# Mutational analysis of a minibinder against a chalcone isomerase domain-containing protein

The target was a chalcone isomerase domain-containing protein from Gammaproteobacteria.

Target sequence: MIYKVSFLLIALMSVKQTFAEELTTAPLYKQYDSWSYDHYRVITNNTRTLWFVDYYAISHRQNAQGDNALILTFIPDKLTQQKVRTATIEALEGSNLGINIHDPSIQKLANSLSVSLVKGDVIAIIYNGKSMQVQHNSDVIYQARSTSQQSMALSNIWLGESPVDDLL

Starting binder: MRRLTPEEKTERLLERLRDPETLRRALAAIRAGREGPRGTPAHRRLALALAPFAGKRPEDLTEEQLRVLADEFRKFFDKYID

Here is the predicted structure of the unmutated complex.
Amino acid sequence: MIYKVSFLLIALMSVKQTFAEELTTAPLYKQYDSWSYDHYRVITNNTRTLWFVDYYAISHRQNAQGDNALILTFIPDKLTQQKVRTATIEALEGSNLGINIHDPSIQKLANSLSVSLVKGDVIAIIYNGKSMQVQHNSDVIYQARSTSQQSMALSNIWLGESPVDDLL
Amino acid sequence: MRRLTPEEKTERLLERLRDPETLRRALAAIRAGREGPRGTPAHRRLALALAPFAGKRPEDLTEEQLRVLADEFRKFFDKYID
């Protein structure tokens, strides 16, 4: 909550991010325009279920060039920032053989994606031919080159050789 | 709202699992190996812990067994859901 509310706190969080890399940073990408994914055609829709509890709906889309988008709509009432971080790190480790989870680029991705979520929140992960952008409810929370290791590692969670689930 | 204690979370899951339809779904997921994130230690530990329940019907479980089940699911869900 505090991290999302104050520009003064954003500046402080940027400094403290260097020294304590947990649970910070979504505002660093606020200057980026959010991309539309309306022109990405649906390939597959599914639901990720943890045992008997629905976790998120996922829509896999592609544009005319074959670039992917993954649109996650969360179902639980609340996920804390720390639980999102834990799930993100575990998913990256489990889907990327040999990944160095301590690599700064991987840590920056995980920290940026670590936002608290409520029922109905949308995380959109959008690739074009040059870049990858992640949005939380249309707010940009991360952007990097599409060919970077962390951008490729993120898509592997659902589309790689060892995805977290057989959904797509 | 105040954060729930682990005991309060287990009691909520237990109350859900007392519903026979919910319990049937949970037992079916256990038998099918239906689980959360594949390839994580947490998933594998839970699947092993729940294996003794795989052959049971809802009516075969004692209250004590339902509480064990609820607590094991609570430990798993604590990593991912509030």

All structures and binding outcomes reported here were predicted by computation rather than measured.

## 1. Binder positions 76, 78 and 82

The binder was modified through Phe76Met, Asp78Pro and Asp82Gln, and its predicted affinity fell sharply. No reliable pose emerged. In the starting design, Phe76 in helix 4 had rested on target Trp51, the Asp78 backbone had hydrogen-bonded to target Lys83, and terminal Asp82 had formed a salt bridge with that lysine. Proline may also have distorted the helix.

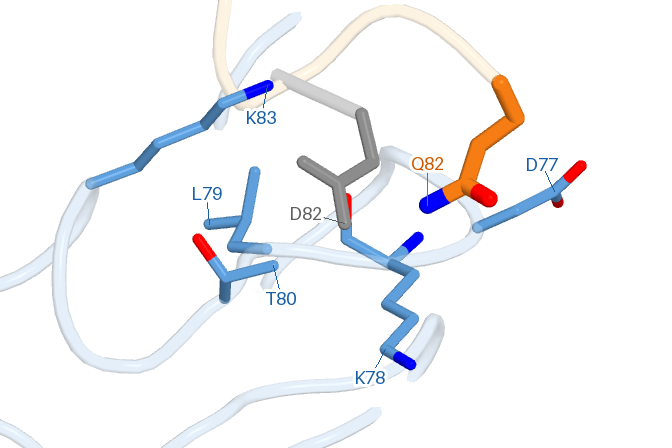
Asp82Gln overlaid on the earlier pose near target Lys78 and Lys83, with the old side chain gray, the new one orange and target residues blue. Dashes in these pictures mark polar contacts in a single prediction; the text follows the consensus of the predictions, so the two can differ.

## 2. Binder positions 13, 30 and 79

With Leu13Ile, Ile30Gly and Lys79Glu included, the binder was predicted to fall far short of the running best, still the starting design. The pose moved. Ile13 in helix 1 retained contact with target Phe52, but Gly30 in helix 2 largely lost target Trp51. Glu79 replaced a salt bridge to target Glu90 with a potentially repulsive charge.

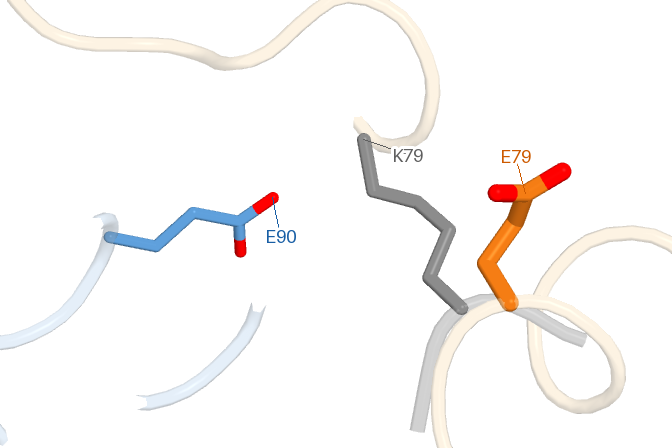
Lys79Glu near target Glu90.

## 3. Binder positions 26, 76 and 80

After Ala26Thr, Phe76Leu and Tyr80Pro, the binder likely bound far more loosely, and it could not be placed confidently. Ala26 in helix 2 had touched target Phe52. Tyr80 in helix 4 had contacted target Leu50, Tyr55, Ala87 and Glu90. Losing its ring together with that of Phe76 plausibly removed much of the nonpolar interface.

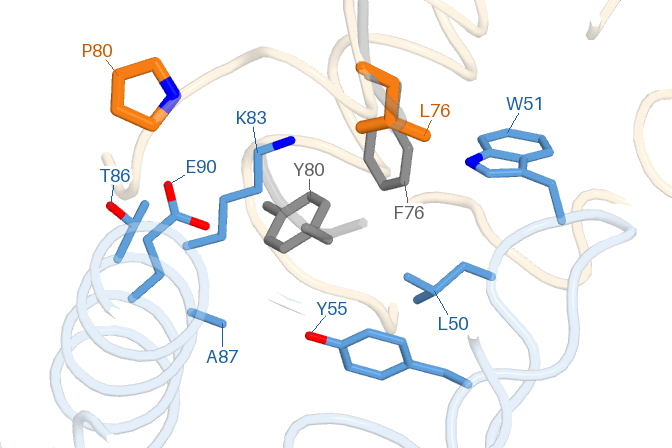
Tyr80Pro and Phe76Leu overlaid on the earlier pose near target Leu50, Trp51, Tyr55 and Glu90.

## 4. Binder positions 37, 39 and 43

Pro37Arg, Gly39Asn and His43Glu were introduced, and predicted affinity rose. In the loop before helix 3, Asn39 gained a hydrogen bond to the backbone of target Pro163, while Arg37 only grazed target Val164, Asp165 and Asp166. Glu43 in helix 3 formed a salt bridge with target Arg48 and lay against target Trp51, which histidine had scarcely reached. These polar pairings probably helped, and the mutant became the running best.

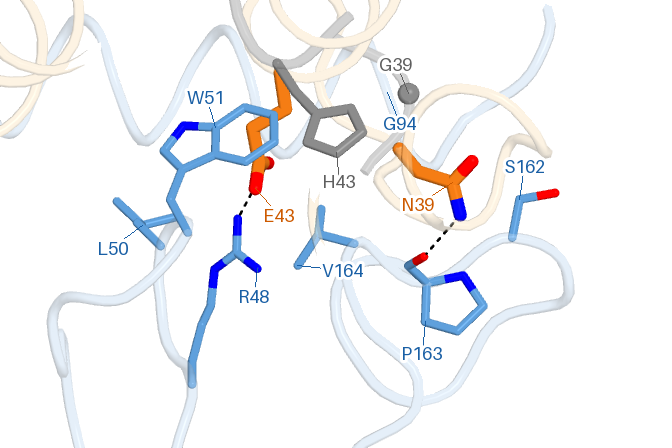
His43Glu and Gly39Asn near target Arg48, Trp51 and Pro163.

## 5. Binder positions 45, 73 and 79

Carrying Arg45Ser, Phe73Val and Lys79Arg, the binder was expected to underperform the running best by a wide margin. Ser45 in helix 3 lost the salt bridge to target Glu90, and Val73 in helix 4 kept target Trp51 but lost Phe52. In the shifted pose, Arg79 paired with target Glu90, apparently without compensating.

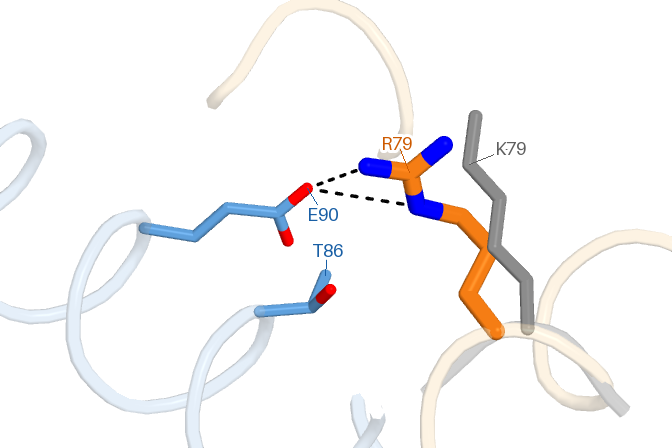
Lys79Arg near target Thr86 and Glu90, with the old binder overlaid on the new pose.

## 6. Binder positions 43, 73 and 77

After Glu43Gly, Phe73His and Phe77Arg, predicted binding was much weaker. Gly43 lost target Arg48 and Trp51. His73 maintained contact with target Trp51 and Phe52, but Arg77 in helix 4 only brushed target Val53, whereas phenylalanine had spanned Leu50 through Val53. A charged side chain probably suited this hydrophobic patch poorly.

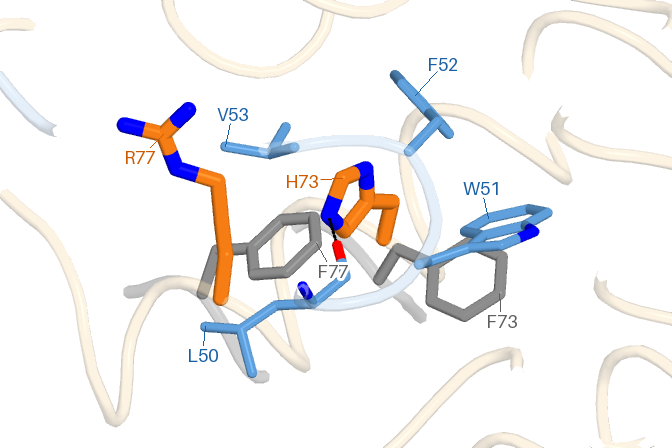
Phe73His and Phe77Arg near target Leu50, Trp51, Phe52 and Val53.

## 7. Binder positions 16, 77 and 82

The binder was altered by Arg16Tyr, Phe77Leu and Asp82Leu, and its computed affinity fell. Tyr16 in helix 1 reached target Phe7 and Leu9 but lost the hydrogen bond to the target's Phe52 backbone. Leu77 retained only target Val53, and Leu82 traded the salt bridge with target Lys83 for contact with target Met13. The new hydrophobic contacts seemingly did not offset these losses.

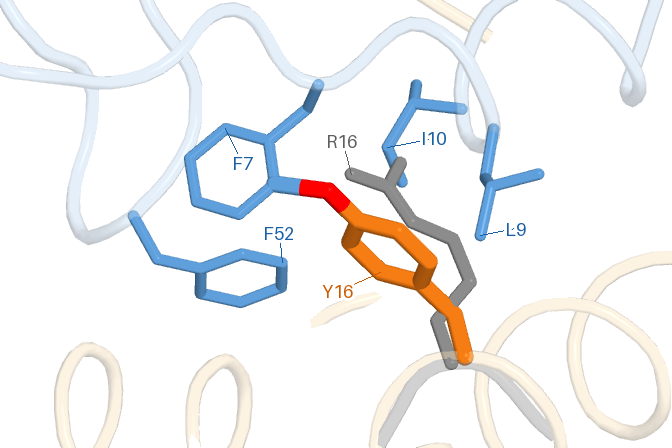
Arg16Tyr near target Phe7, Leu9 and Phe52, with the old binder overlaid on the new pose.

## 8. Binder positions 26, 41 and 73

With Ala26Leu, Pro41His and Phe73Leu present, the mutant was predicted to trail the running best substantially. Leu26 and Leu73 both contacted target Trp51 and Phe52, although binder Phe77 lost Trp51. His41, early in helix 3, gave up proline's packing against target Glu90, Glu93 and Gly94, which may have loosened that end of the helix.

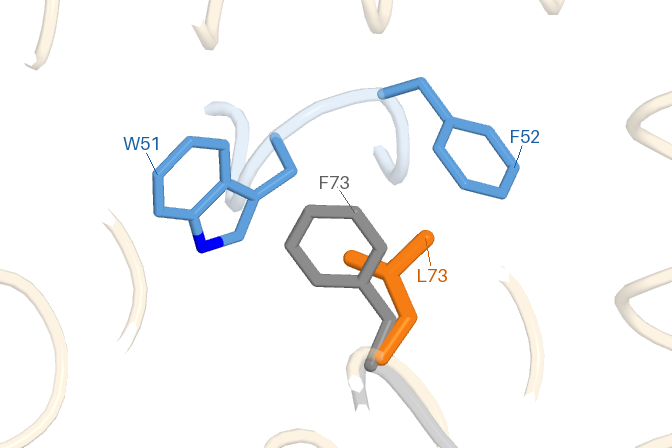
Phe73Leu near target Trp51 and Phe52.

## 9. Binder positions 17, 29 and 76

After Leu17Met, Ala29Tyr and Phe76Ile, the binder likely bound much less tightly. The pose changed, and Met17 in helix 1 contacted target Trp51 instead of Phe52. Tyr29 in helix 2 and Ile76 both lost Trp51 and found no stable partner. The space beside the tryptophan may have been too small for a larger residue at 29.

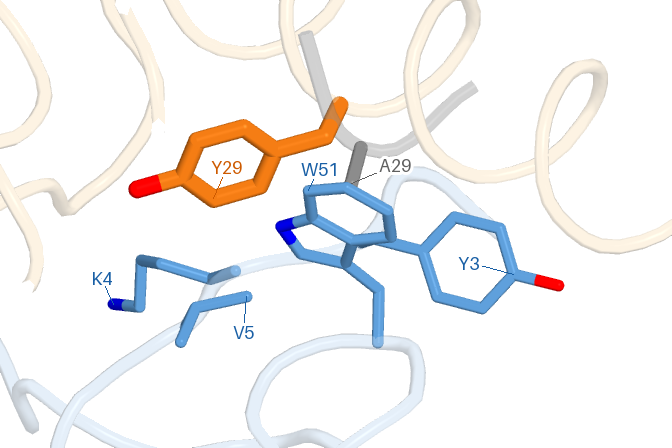
Ala29Tyr with target Tyr3, Lys4, Val5 and Trp51.

## 10. Binder positions 13, 42 and 49

The mutations Leu13Val, Ala42Ser and Ala49Ile were made, and predicted affinity increased. Ser42 in helix 3 kept the backbone hydrogen bond to target Glu90 and added another through its hydroxyl, while binder Arg44 gained one to the target's Gly94 backbone. These bonds offered the likeliest explanation, since Val13 withdrew from target Phe52 and Ile49 in helix 3 made no consistent contact. All three mutations were carried forward.

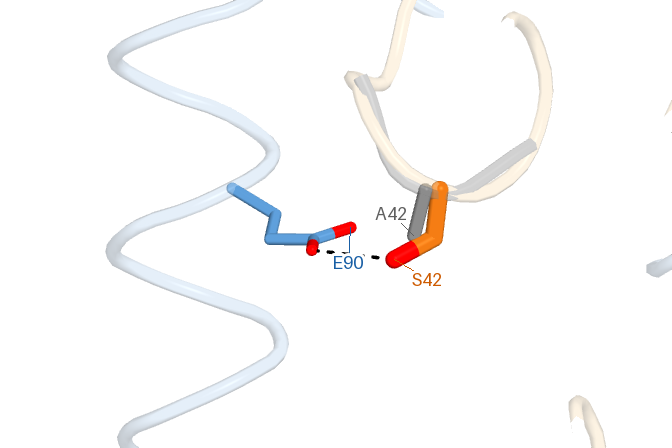
Ala42Ser near target Glu90.

## 11. Binder positions 30, 42 and 43

With Ile30Val, Ser42Pro and Glu43Ile included, the binder was expected to rank far below the running best. No dependable pose was obtained. Proline lacks both the backbone NH and the hydroxyl available to Ser42 for bonding target Glu90. Isoleucine could not pair with target Arg48, and valine shortened a side chain that had touched target Trp51.

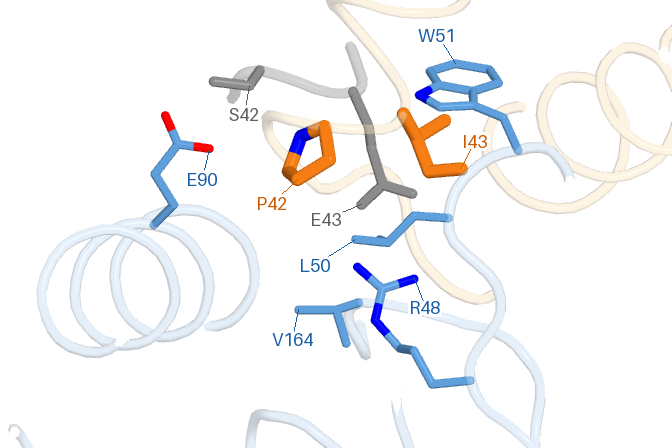
Glu43Ile and Ser42Pro overlaid on the earlier pose near target Arg48, Trp51 and Glu90.

## 12. Binder positions 37, 39 and 80

After Arg37Phe, Asn39Arg and Tyr80Phe, the binder likely bound about as before, and the running best was retained. Phe37 lost a salt bridge that Arg37 had by then formed with target Asp166. Arg39 lost the hydrogen bonds to target Pro163 and Val164. Phe80 lost its bond to target Glu90 but packed against Thr86, Ala87 and Glu90. These polar contacts therefore appeared dispensable, unless other changes offset their loss.

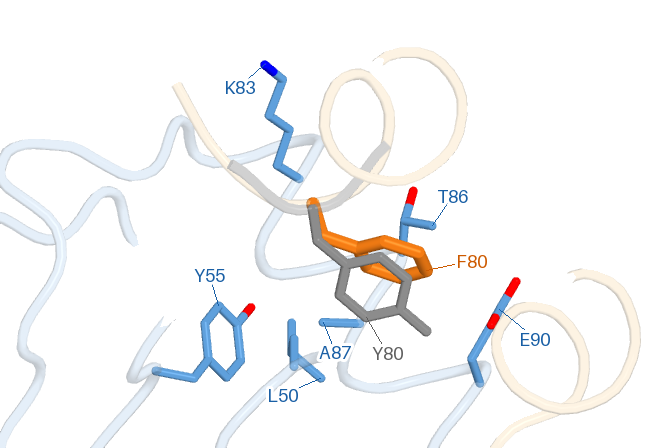
Tyr80Phe near target Leu50, Thr86, Ala87 and Glu90.

## 13. Binder positions 39, 43 and 76

The binder was modified through Asn39Glu, Glu43Asn and Phe76Met, and its modelled affinity dropped steeply. Glu39 detached from the target, Asn43 lost the salt bridge to target Arg48, and Met76 kept target Trp51 but not Leu50. Because the previous mutant had tolerated losing Asn39, the added negative charge or the other two mutations probably mattered more.

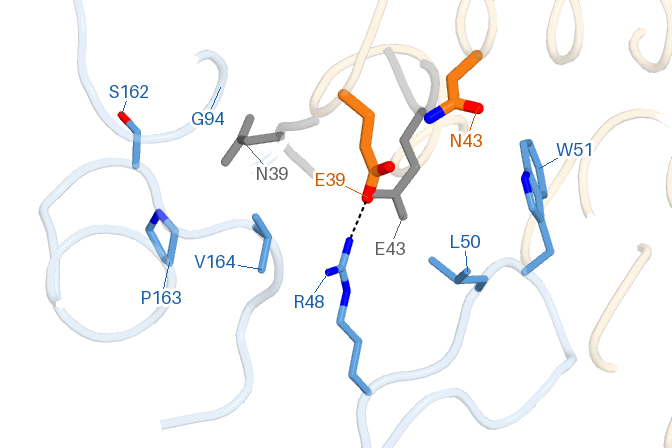
Asn39Glu and Glu43Asn near target Arg48, Trp51, Pro163 and Val164.

## 14. Binder positions 16, 41 and 42

Bearing Arg16Phe, Pro41His and Ser42Phe, the mutant was predicted to underperform the running best severely. Phe16 hardly reached target Phe52. His41 and Phe42 made backbone hydrogen bonds to target Glu90, but the proline packing and serine hydroxyl were gone. The binder's preceding loop also lost contacts with target Val164 and Asp165, suggesting that bulky rings fitted poorly here.

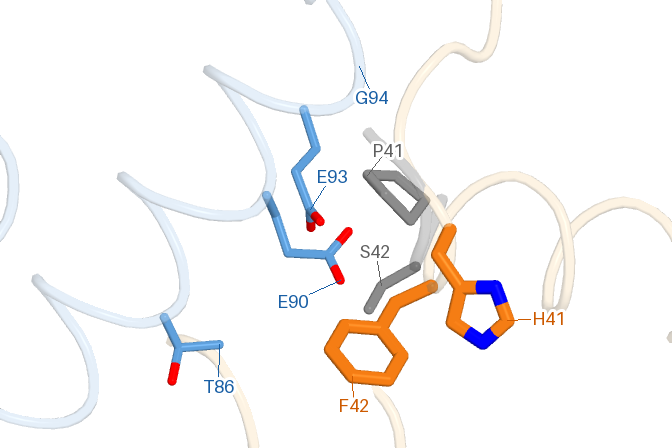
Pro41His and Ser42Phe near target Glu90, Glu93 and Gly94.

## 15. Binder positions 29, 38 and 76

After Ala29Leu, Arg38Lys and Phe76Glu, predicted binding was far looser. Leu29 still touched target Trp51. In the loop, Lys38 failed to reproduce arginine's salt bridges with target Asp165 and Asp166 despite having the same charge. Glu76 largely lost target Leu50 and Trp51, nonpolar partners that probably disfavored a carboxylate.

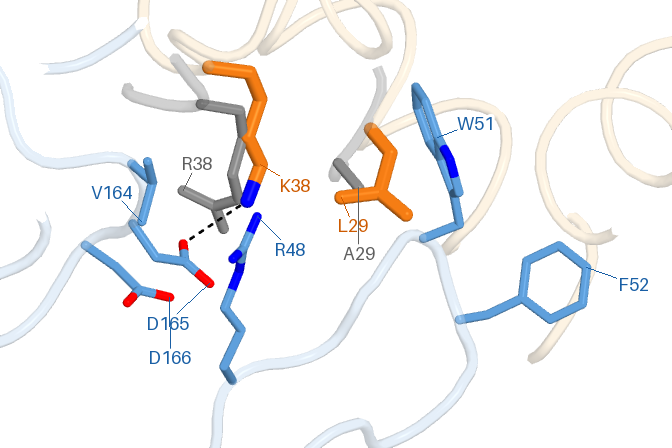
Arg38Lys and Ala29Leu near target Trp51, Asp165 and Asp166.

## 16. Binder positions 61, 71 and 79

Leu61Phe, Asp71Glu and Lys79Tyr were introduced, and predicted affinity rose. Neither position 61, in a loop, nor position 71, in helix 4, contacted the target consistently before or after. Tyr79 exchanged a salt bridge with target Glu90 for packing against Thr86 and Glu90, and binder Tyr80 also settled against Glu90. A ring may have suited this helical surface better than a charge, although indirect effects of the other mutations were not excluded. The mutant became the running best.

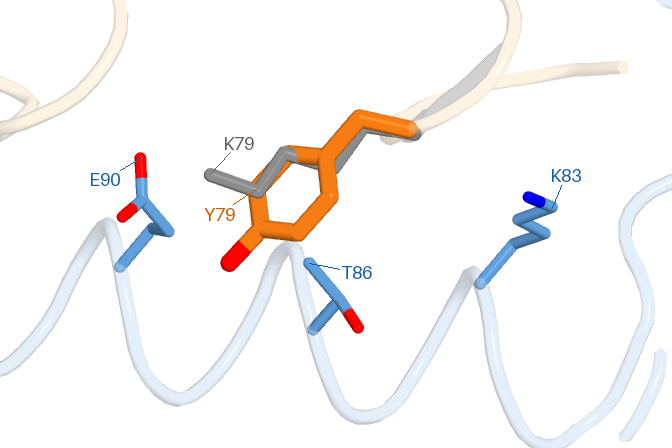
Lys79Tyr near target Lys83, Thr86 and Glu90.

## Final design and target preferences

The best design combined the mutations of mutants 4, 10 and 16. Its interface was modelled with confidence, and it was predicted to bind far better than the starting design.

Final binder: MRRLTPEEKTERVLERLRDPETLRRALAAIRAGREGRRNTPSERRLALILAPFAGKRPEDFTEEQLRVLAEEFRKFFDYYID

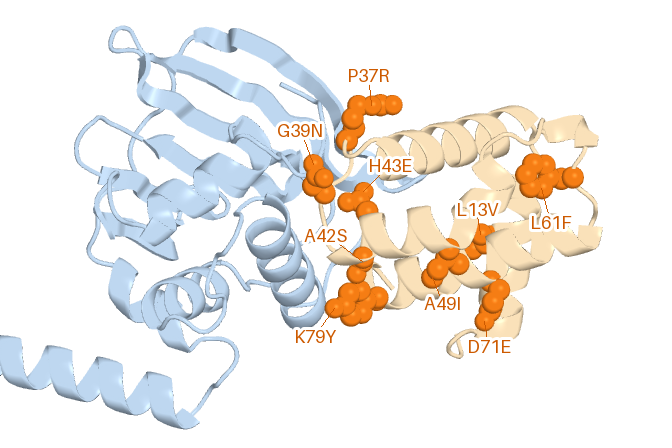
The final complex, with the target pale blue, the binder pale orange and side chains differing from the start as orange spheres.

No mutation was tested alone, so individual preferences remained inferences. The predictions favored a hydrophobic enclosure around target Trp51 and Phe52, built from binder Phe73, Phe76 and Phe77 with Leu17, Ile30, Leu46 and a small Ala29. Every mutant that replaced one of these phenylalanines fared worse.

Along the target helix bearing Glu90, the predictions favored compact Pro41, a small hydrogen-bond donor at 42 and aromatic rings at 79 and 80, where the Tyr80 hydroxyl seemed optional. They also favored complementary charges, with binder Glu43 facing target Arg48 and binder Arg38 facing target Asp165 and Asp166. Binder positions 37 and 39 appeared more tolerant. The changes to avoid, by these predictions, were charges against the hydrophobic patch, bulky residues at 29, 41 or 42, a shorter side chain at 30, and prolines at 42, 78 or 80.